# Design review: a minibinder against ribosomal protein L22

The target was 60S ribosomal protein L22 from Helotiales.

Target sequence: MPPKANKKGPSVKRKFVIDCKQPANDKIFDTAAFEKFLQDNLKVDGLKGNFGDKVTVTKDGESIKVETSVNSGHYLKYLTKKFLKKNQLRDWLRVVSTSKGVYELRFFNVVGDDAEEDDE

Starting binder sequence: SEEDERYIAELRALLSILGIRGGMERIAQQLIFPVRNGGKKRRRYYARRIRKDIRFLRKLLRERLAQ

All structures and effects on binding described here were predicted by a model, and none was measured in a laboratory.

## 1. M24A+P34L

M24A+P34L ranked higher than the starting design and became the parent sequence. In binder helix 2, alanine kept methionine's backbone hydrogen bond to target D26 and its contacts with target W92 and F107, but no longer reached target I28. L34 grazed target V110, where proline had made no lasting contact. Elsewhere, binder F56 gained contact with target Q88, and binder D53 lost its hydrogen bond to target W92. A smaller residue at 24 may have fitted more easily, or removing proline may have steadied the helix.

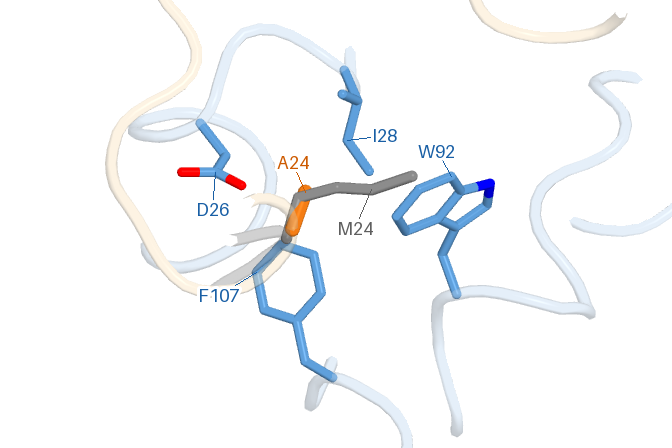
M24A is shown with the old side chain in gray, the new one in orange, and target D26, I28, W92 and F107 in blue. Each close-up shows one of several predicted models, with close polar atoms joined by dashes; a bond that most other predictions lack is treated as absent in the text.

## 2. G23W+A24W

G23W+A24W ranked far lower than the parent sequence and was dropped. Both original residues had made backbone hydrogen bonds to target D26, but the variant could not be placed reliably. The bulky indole rings probably crowded an end of helix 2 that had to approach the target closely.

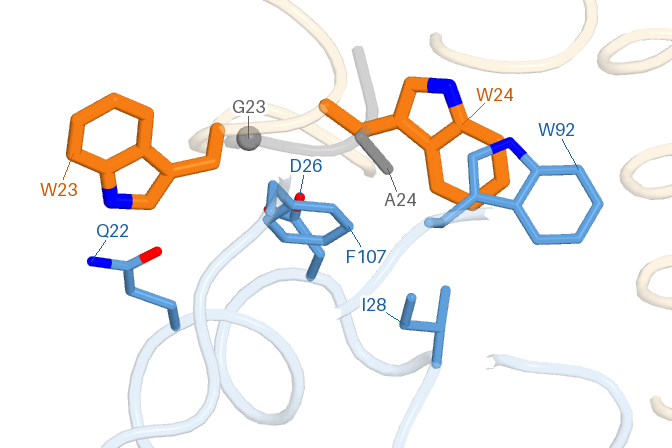
G23W+A24W is shown with target Q22, D26, I28, W92 and F107.

## 3. L31M+L34V+K40R

With L31M+L34V+K40R, the ranking was about unchanged, and the parent sequence stayed. Binder L31 had rested against target V110, whereas methionine only brushed it, as did either residue at 34. Position 40, in helix 3, made no lasting target contact before or after. These conservative mutations appeared to be tolerated together.

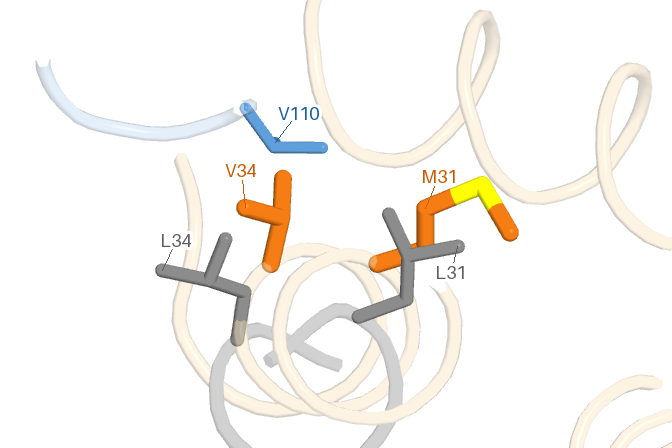
L31M+L34V is shown beside target V110.

## 4. Q30V+L31I+R64Y

Q30V+L31I+R64Y was expected to be a much weaker binder and was discarded. In the parent sequence, Q30 and L31 lay against target V110, and R64 hydrogen-bonded to the backbone of target K27. The variant had no dependable binding geometry. Adjacent beta-branched residues may have strained helix 2, or losing arginine may have freed the end of helix 3.

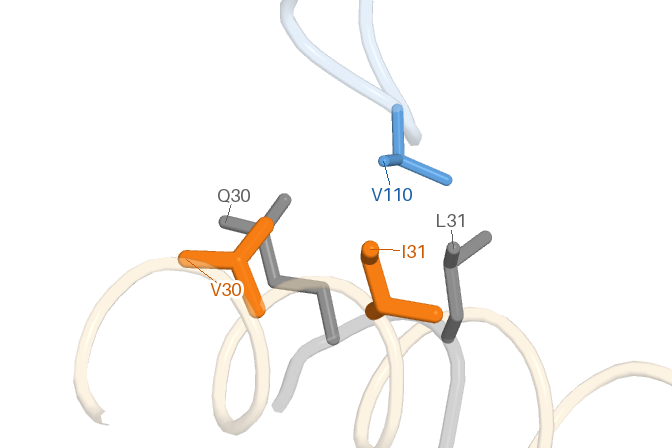
Q30V+L31I is shown near target V110, with the variant overlaid on the earlier design's pose.

## 5. A24M+K41R+F56L

A24M+K41R+F56L ranked far lower and was not kept. Binder A24 had sat against target W92 and F107, and binder F56 against target Q88, L89 and W92, while binder K41 had no regular partner. No convincing complex emerged. Enlarging one neighbor of target W92 while shrinking another plausibly spoiled the fit, though the effects could not be separated.

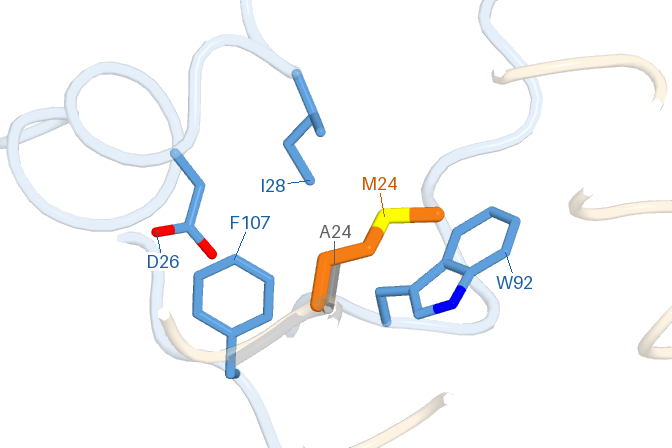
A24M is shown with target D26, I28, W92 and F107.

## 6. L60M

L60M ranked about level with the parent sequence, which was retained. Both side chains reached target I28 from helix 3, suggesting that either hydrophobic residue would serve. Binder F56 also gained contact with target I28, while binder G22 and A24 lost their backbone hydrogen bonds to target D26.

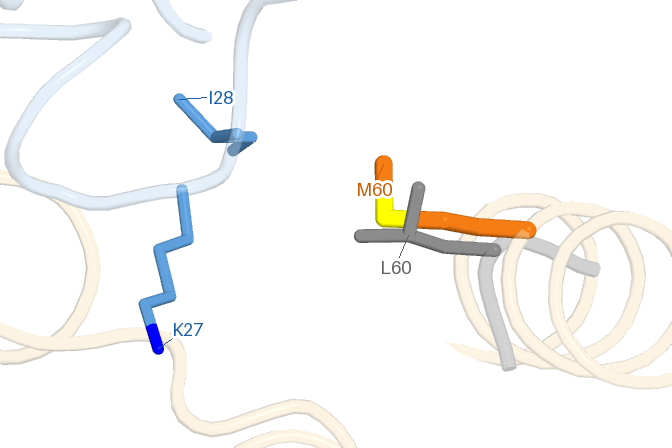
L60M is shown beside target K27 and I28.

## 7. I27V+Y45F+F56R

The variant I27V+Y45F+F56R ranked far lower and was set aside. Binder I27 had contacted target W92, F107 and F108, whereas binder Y45 had no persistent contact. The variant's placement was uncertain. Replacing the ring of binder F56 with a charge beside hydrophobic target L89 and W92 was a plausible cause, but was not tested alone.

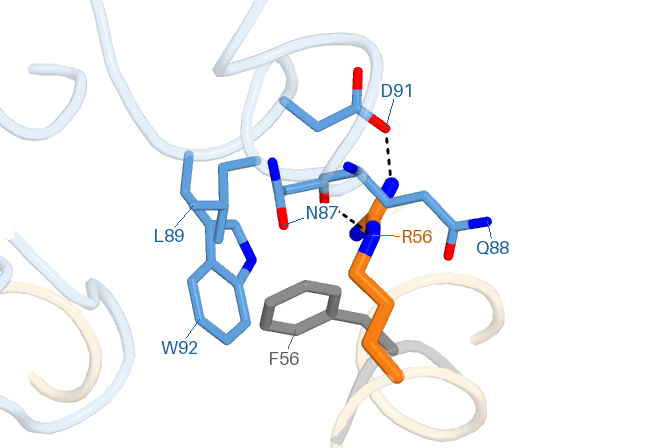
F56R is shown with target N87, Q88, L89, D91 and W92.

## 8. A24M+L31M+L34V

A24M+L31M+L34V was expected to be a weaker binder and was not carried forward. M24 kept alanine's contacts and added target I28, while binder M31 and V34 only skimmed target V110. Because L31M+L34V had been tolerated in variant 3, alongside K40R, methionine at 24 was the likely liability. Its bulk seemed to cost more than the added contact returned.

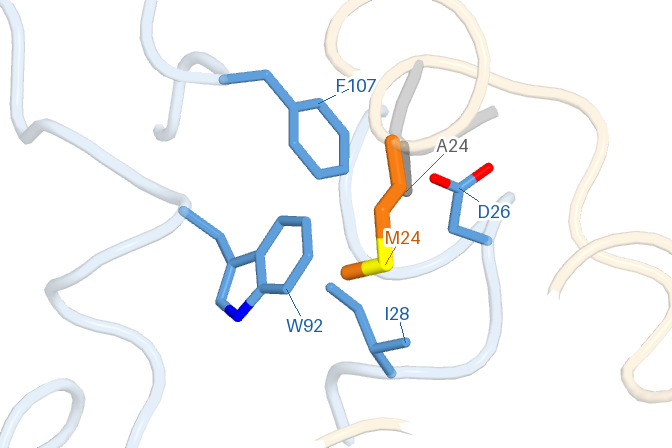
A24M is shown among target D26, I28, W92 and F107.

## 9. R49L

R49L ranked lower, so arginine stayed. From helix 3, R49 had leaned on target D91 and hydrogen-bonded to its backbone, whereas leucine made no sustained target contact. Binder F56 also traded target Q88 for I28. A shorter, nonpolar side chain presumably had little to offer this acidic loop residue.

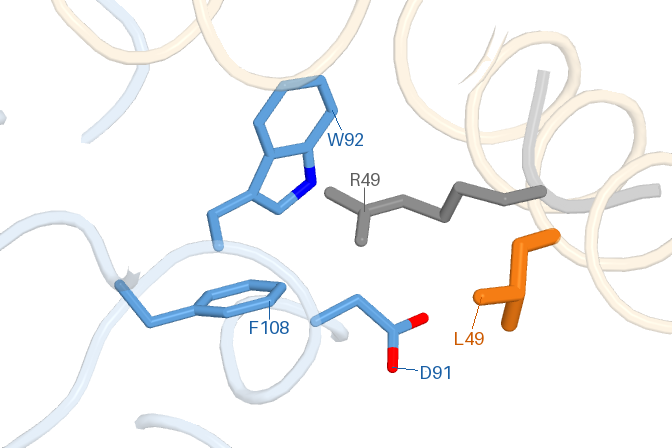
R49L is shown with target D91, W92 and F108.

## 10. R49H

R49H also ranked below the parent sequence and was dropped. Histidine preserved both the contact with target D91 and the hydrogen bond to its backbone, so the contacts did not explain the result. Arginine's positive charge, absent in leucine and mostly absent in histidine, could account for both outcomes.

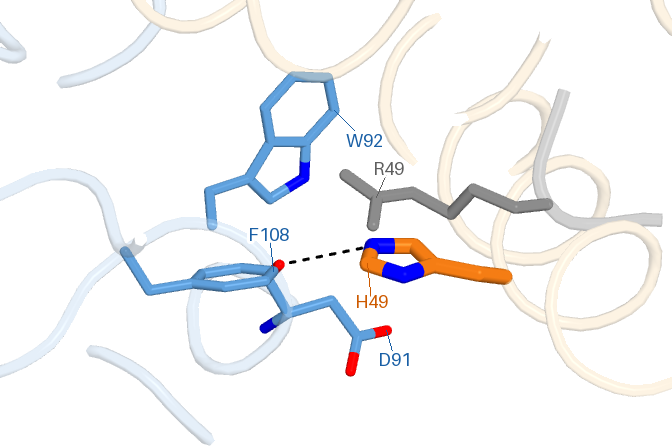
R49H is shown with target D91, W92 and F108.

## 11. K52R+D53L+E63K

K52R+D53L+E63K was expected to be a stronger binder and became the parent sequence. Binder D53 had held a negative charge close to target D91, and leucine removed it while nestling against target D91 and W92. R52 preserved lysine's salt bridge to target D91, and position 63 still had no stable contact. Further along helix 3, F56 gained target I28 and L57 gained target W92. Exchanging repulsion for hydrophobic contact was a plausible explanation, although D53L was not isolated.

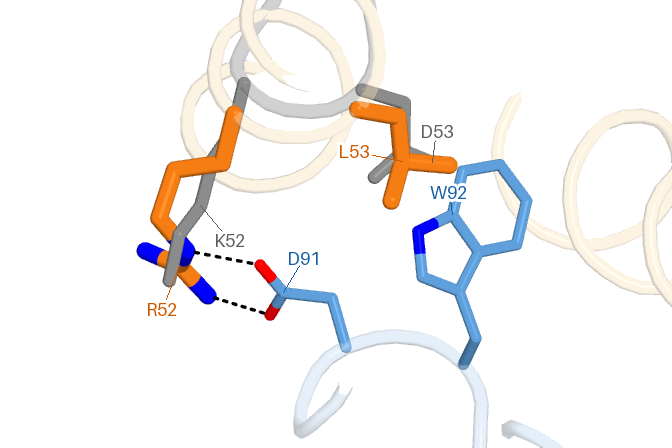
K52R+D53L is shown beside target D91 and W92.

## 12. R52M

R52M ranked lower than the new parent sequence and was rejected. The salt bridge to target D91 gave way to a glancing contact, and binder G22 lost its backbone hydrogen bond to target D26. Methionine is long but neutral, which suggested that charge mattered here.

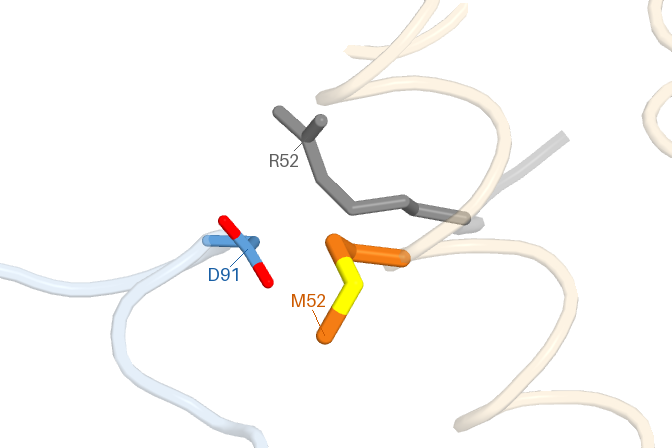
R52M is shown beside target D91.

## 13. G22R+R52Y+R64Y

G22R+R52Y+R64Y ranked lower, leaving the parent sequence in place. Only faint contacts replaced the backbone hydrogen bond from binder loop residue G22 to target D26, the salt bridge from R52 to target D91, and the hydrogen bond from R64 to the backbone of target K27. Binder R49 also lost its bond to the backbone of target D91. Any of these polar losses could have contributed.

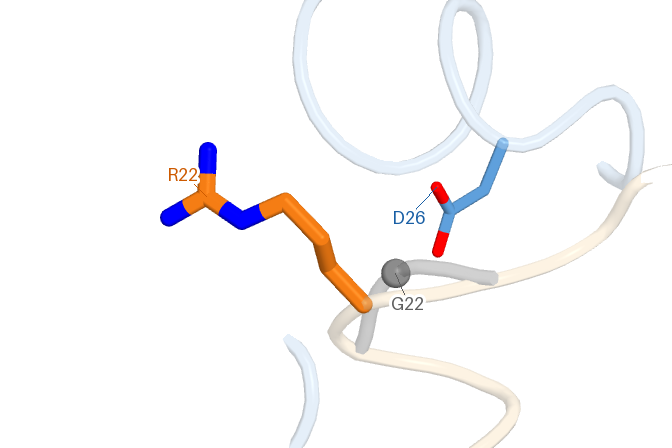
G22R is shown beside target D26.

## 14. R52E+L53I

R52E+L53I was expected to be a weaker binder and was not adopted. I53 retained leucine's contacts with target D91 and W92, but E52 lost the salt bridge and scarcely met target D91. Binder I27 and L34 gained target V110 and V111, respectively, while binder G22 lost its bond to target D26. As with R52M, the result fitted a preference for positive charge at 52, though isoleucine may have contributed.

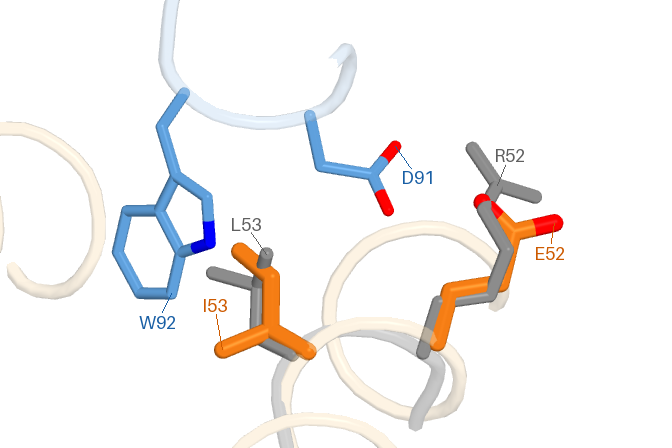
R52E+L53I is shown with target D91 and W92.

## 15. G22D+F56I

G22D+F56I ranked far lower and was discarded. Binder G22 had bonded to target D26, and binder F56 had spanned target I28, Q88, L89 and W92, but the variant found no reliable position. Aspartate may have repelled target D26, and isoleucine may have covered too little of the ring's footprint.

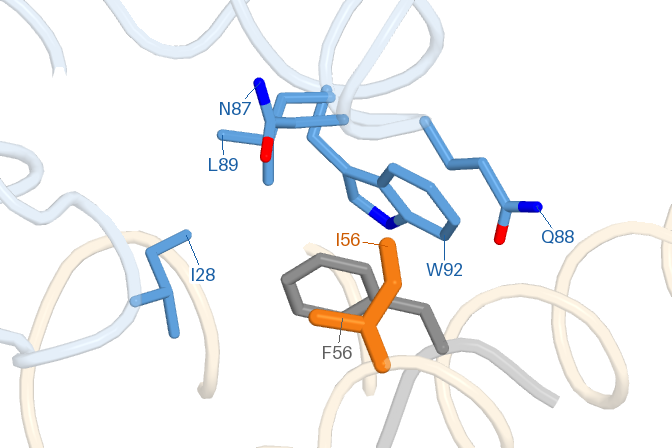
F56I is shown with target I28, N87, Q88, L89 and W92.

## 16. I27V

I27V ranked higher and was carried into the parent sequence. Valine in helix 2 met the same target aromatics as isoleucine, W92, F107 and F108, while binder G22 lost its hydrogen bond to target D26. These contacts did not explain the gain, although the smaller side chain may have seated more comfortably. The result made I27V an unlikely sole cause of the fall in variant 7.

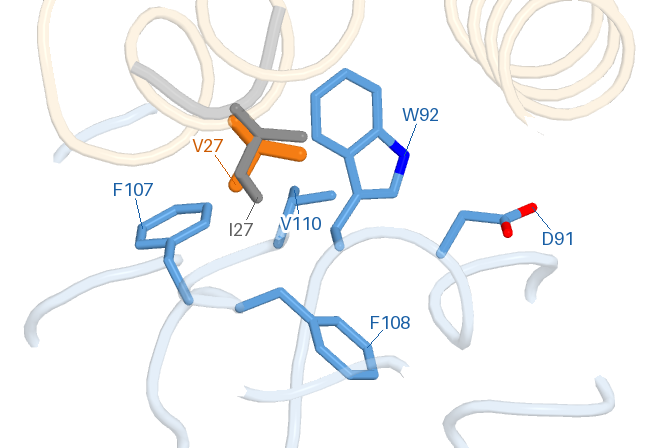
I27V is shown with target D91, W92, F107, F108 and V110.

## 17. F56Y

F56Y ranked lower, and phenylalanine was retained. Tyrosine still lay against target Q88, L89 and W92, but exchanged packing with target I28 for a hydrogen bond to that residue's backbone. Binder Q30 gained contact with target N109. The new bond may not have repaid the cost of taking a hydroxyl group out of water.

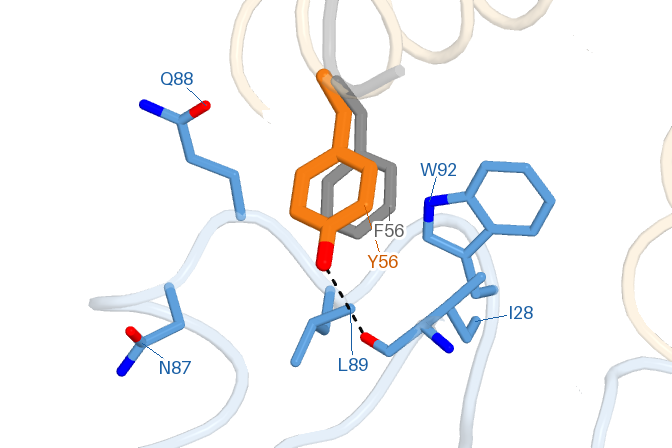
F56Y is shown with target I28, N87, Q88, L89 and W92.

## 18. A24M+V27I+L53D

A24M+V27I+L53D, which restored three starting residues, was expected to be a much weaker binder and was dropped. Binder position 24 lost target F107, position 27 lost target F108, and D53 again placed like charge near target D91. Binder R49 lost its salt bridge to target D91 while remaining in contact, and binder F56 and L57 lost target I28 and W92, respectively. This supported A24, V27 and L53 as a group.

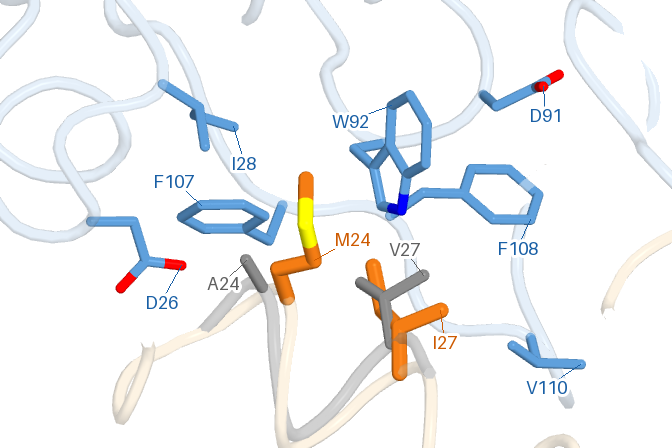
A24M+V27I is shown with target D26, I28, D91, W92, F107, F108 and V110.

## The best design and what the target favored

Variant 16 was the best overall, carrying M24A+I27V+P34L+K52R+D53L+E63K. It ranked far higher than the starting design, and its interface was predicted with confidence.

Final binder sequence: SEEDERYIAELRALLSILGIRGGAERVAQQLIFLVRNGGKKRRRYYARRIRRLIRFLRKLLRKRLAQ

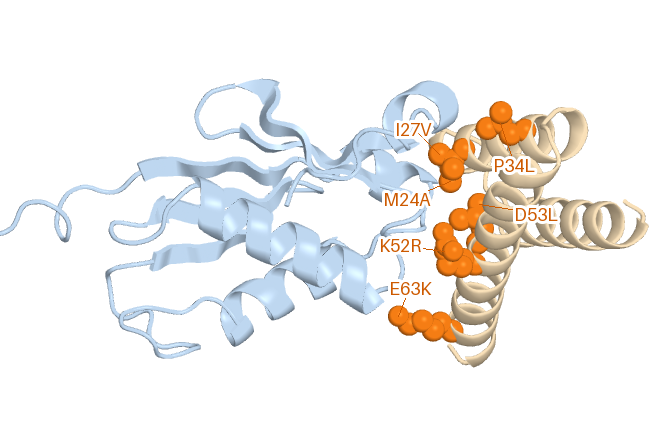
The whole final complex is shown with the target in pale blue, the binder in pale orange, and side chains that differ from the start as orange spheres.

The predictions favored a compact hydrophobic interface around target W92. Binder helix 2 supplied small side chains, A24 and V27, which also met target F107. Helix 3 supplied L53, F56 and L57, with leucine or methionine at 60 against target I28. Beside this patch, they favored positive charge at binder 49 and 52, facing target D91.

The best design also held backbone hydrogen bonds from G23 and A24 to target D26, contacts from Q30, L31, L34 and Y46 to target V110, and hydrogen bonds from Y46 to target D114 and from R64 to the backbone of target K27. Their individual value was not established.

The predictions argued against bulk at binder 23 and 24, loss of positive charge at 49 or 52, and an acidic residue at 53, with the evidence at 23, 24 and 53 coming from combined mutations. They also favored keeping binder F56: every variant that replaced it ranked lower, although only tyrosine was tested alone.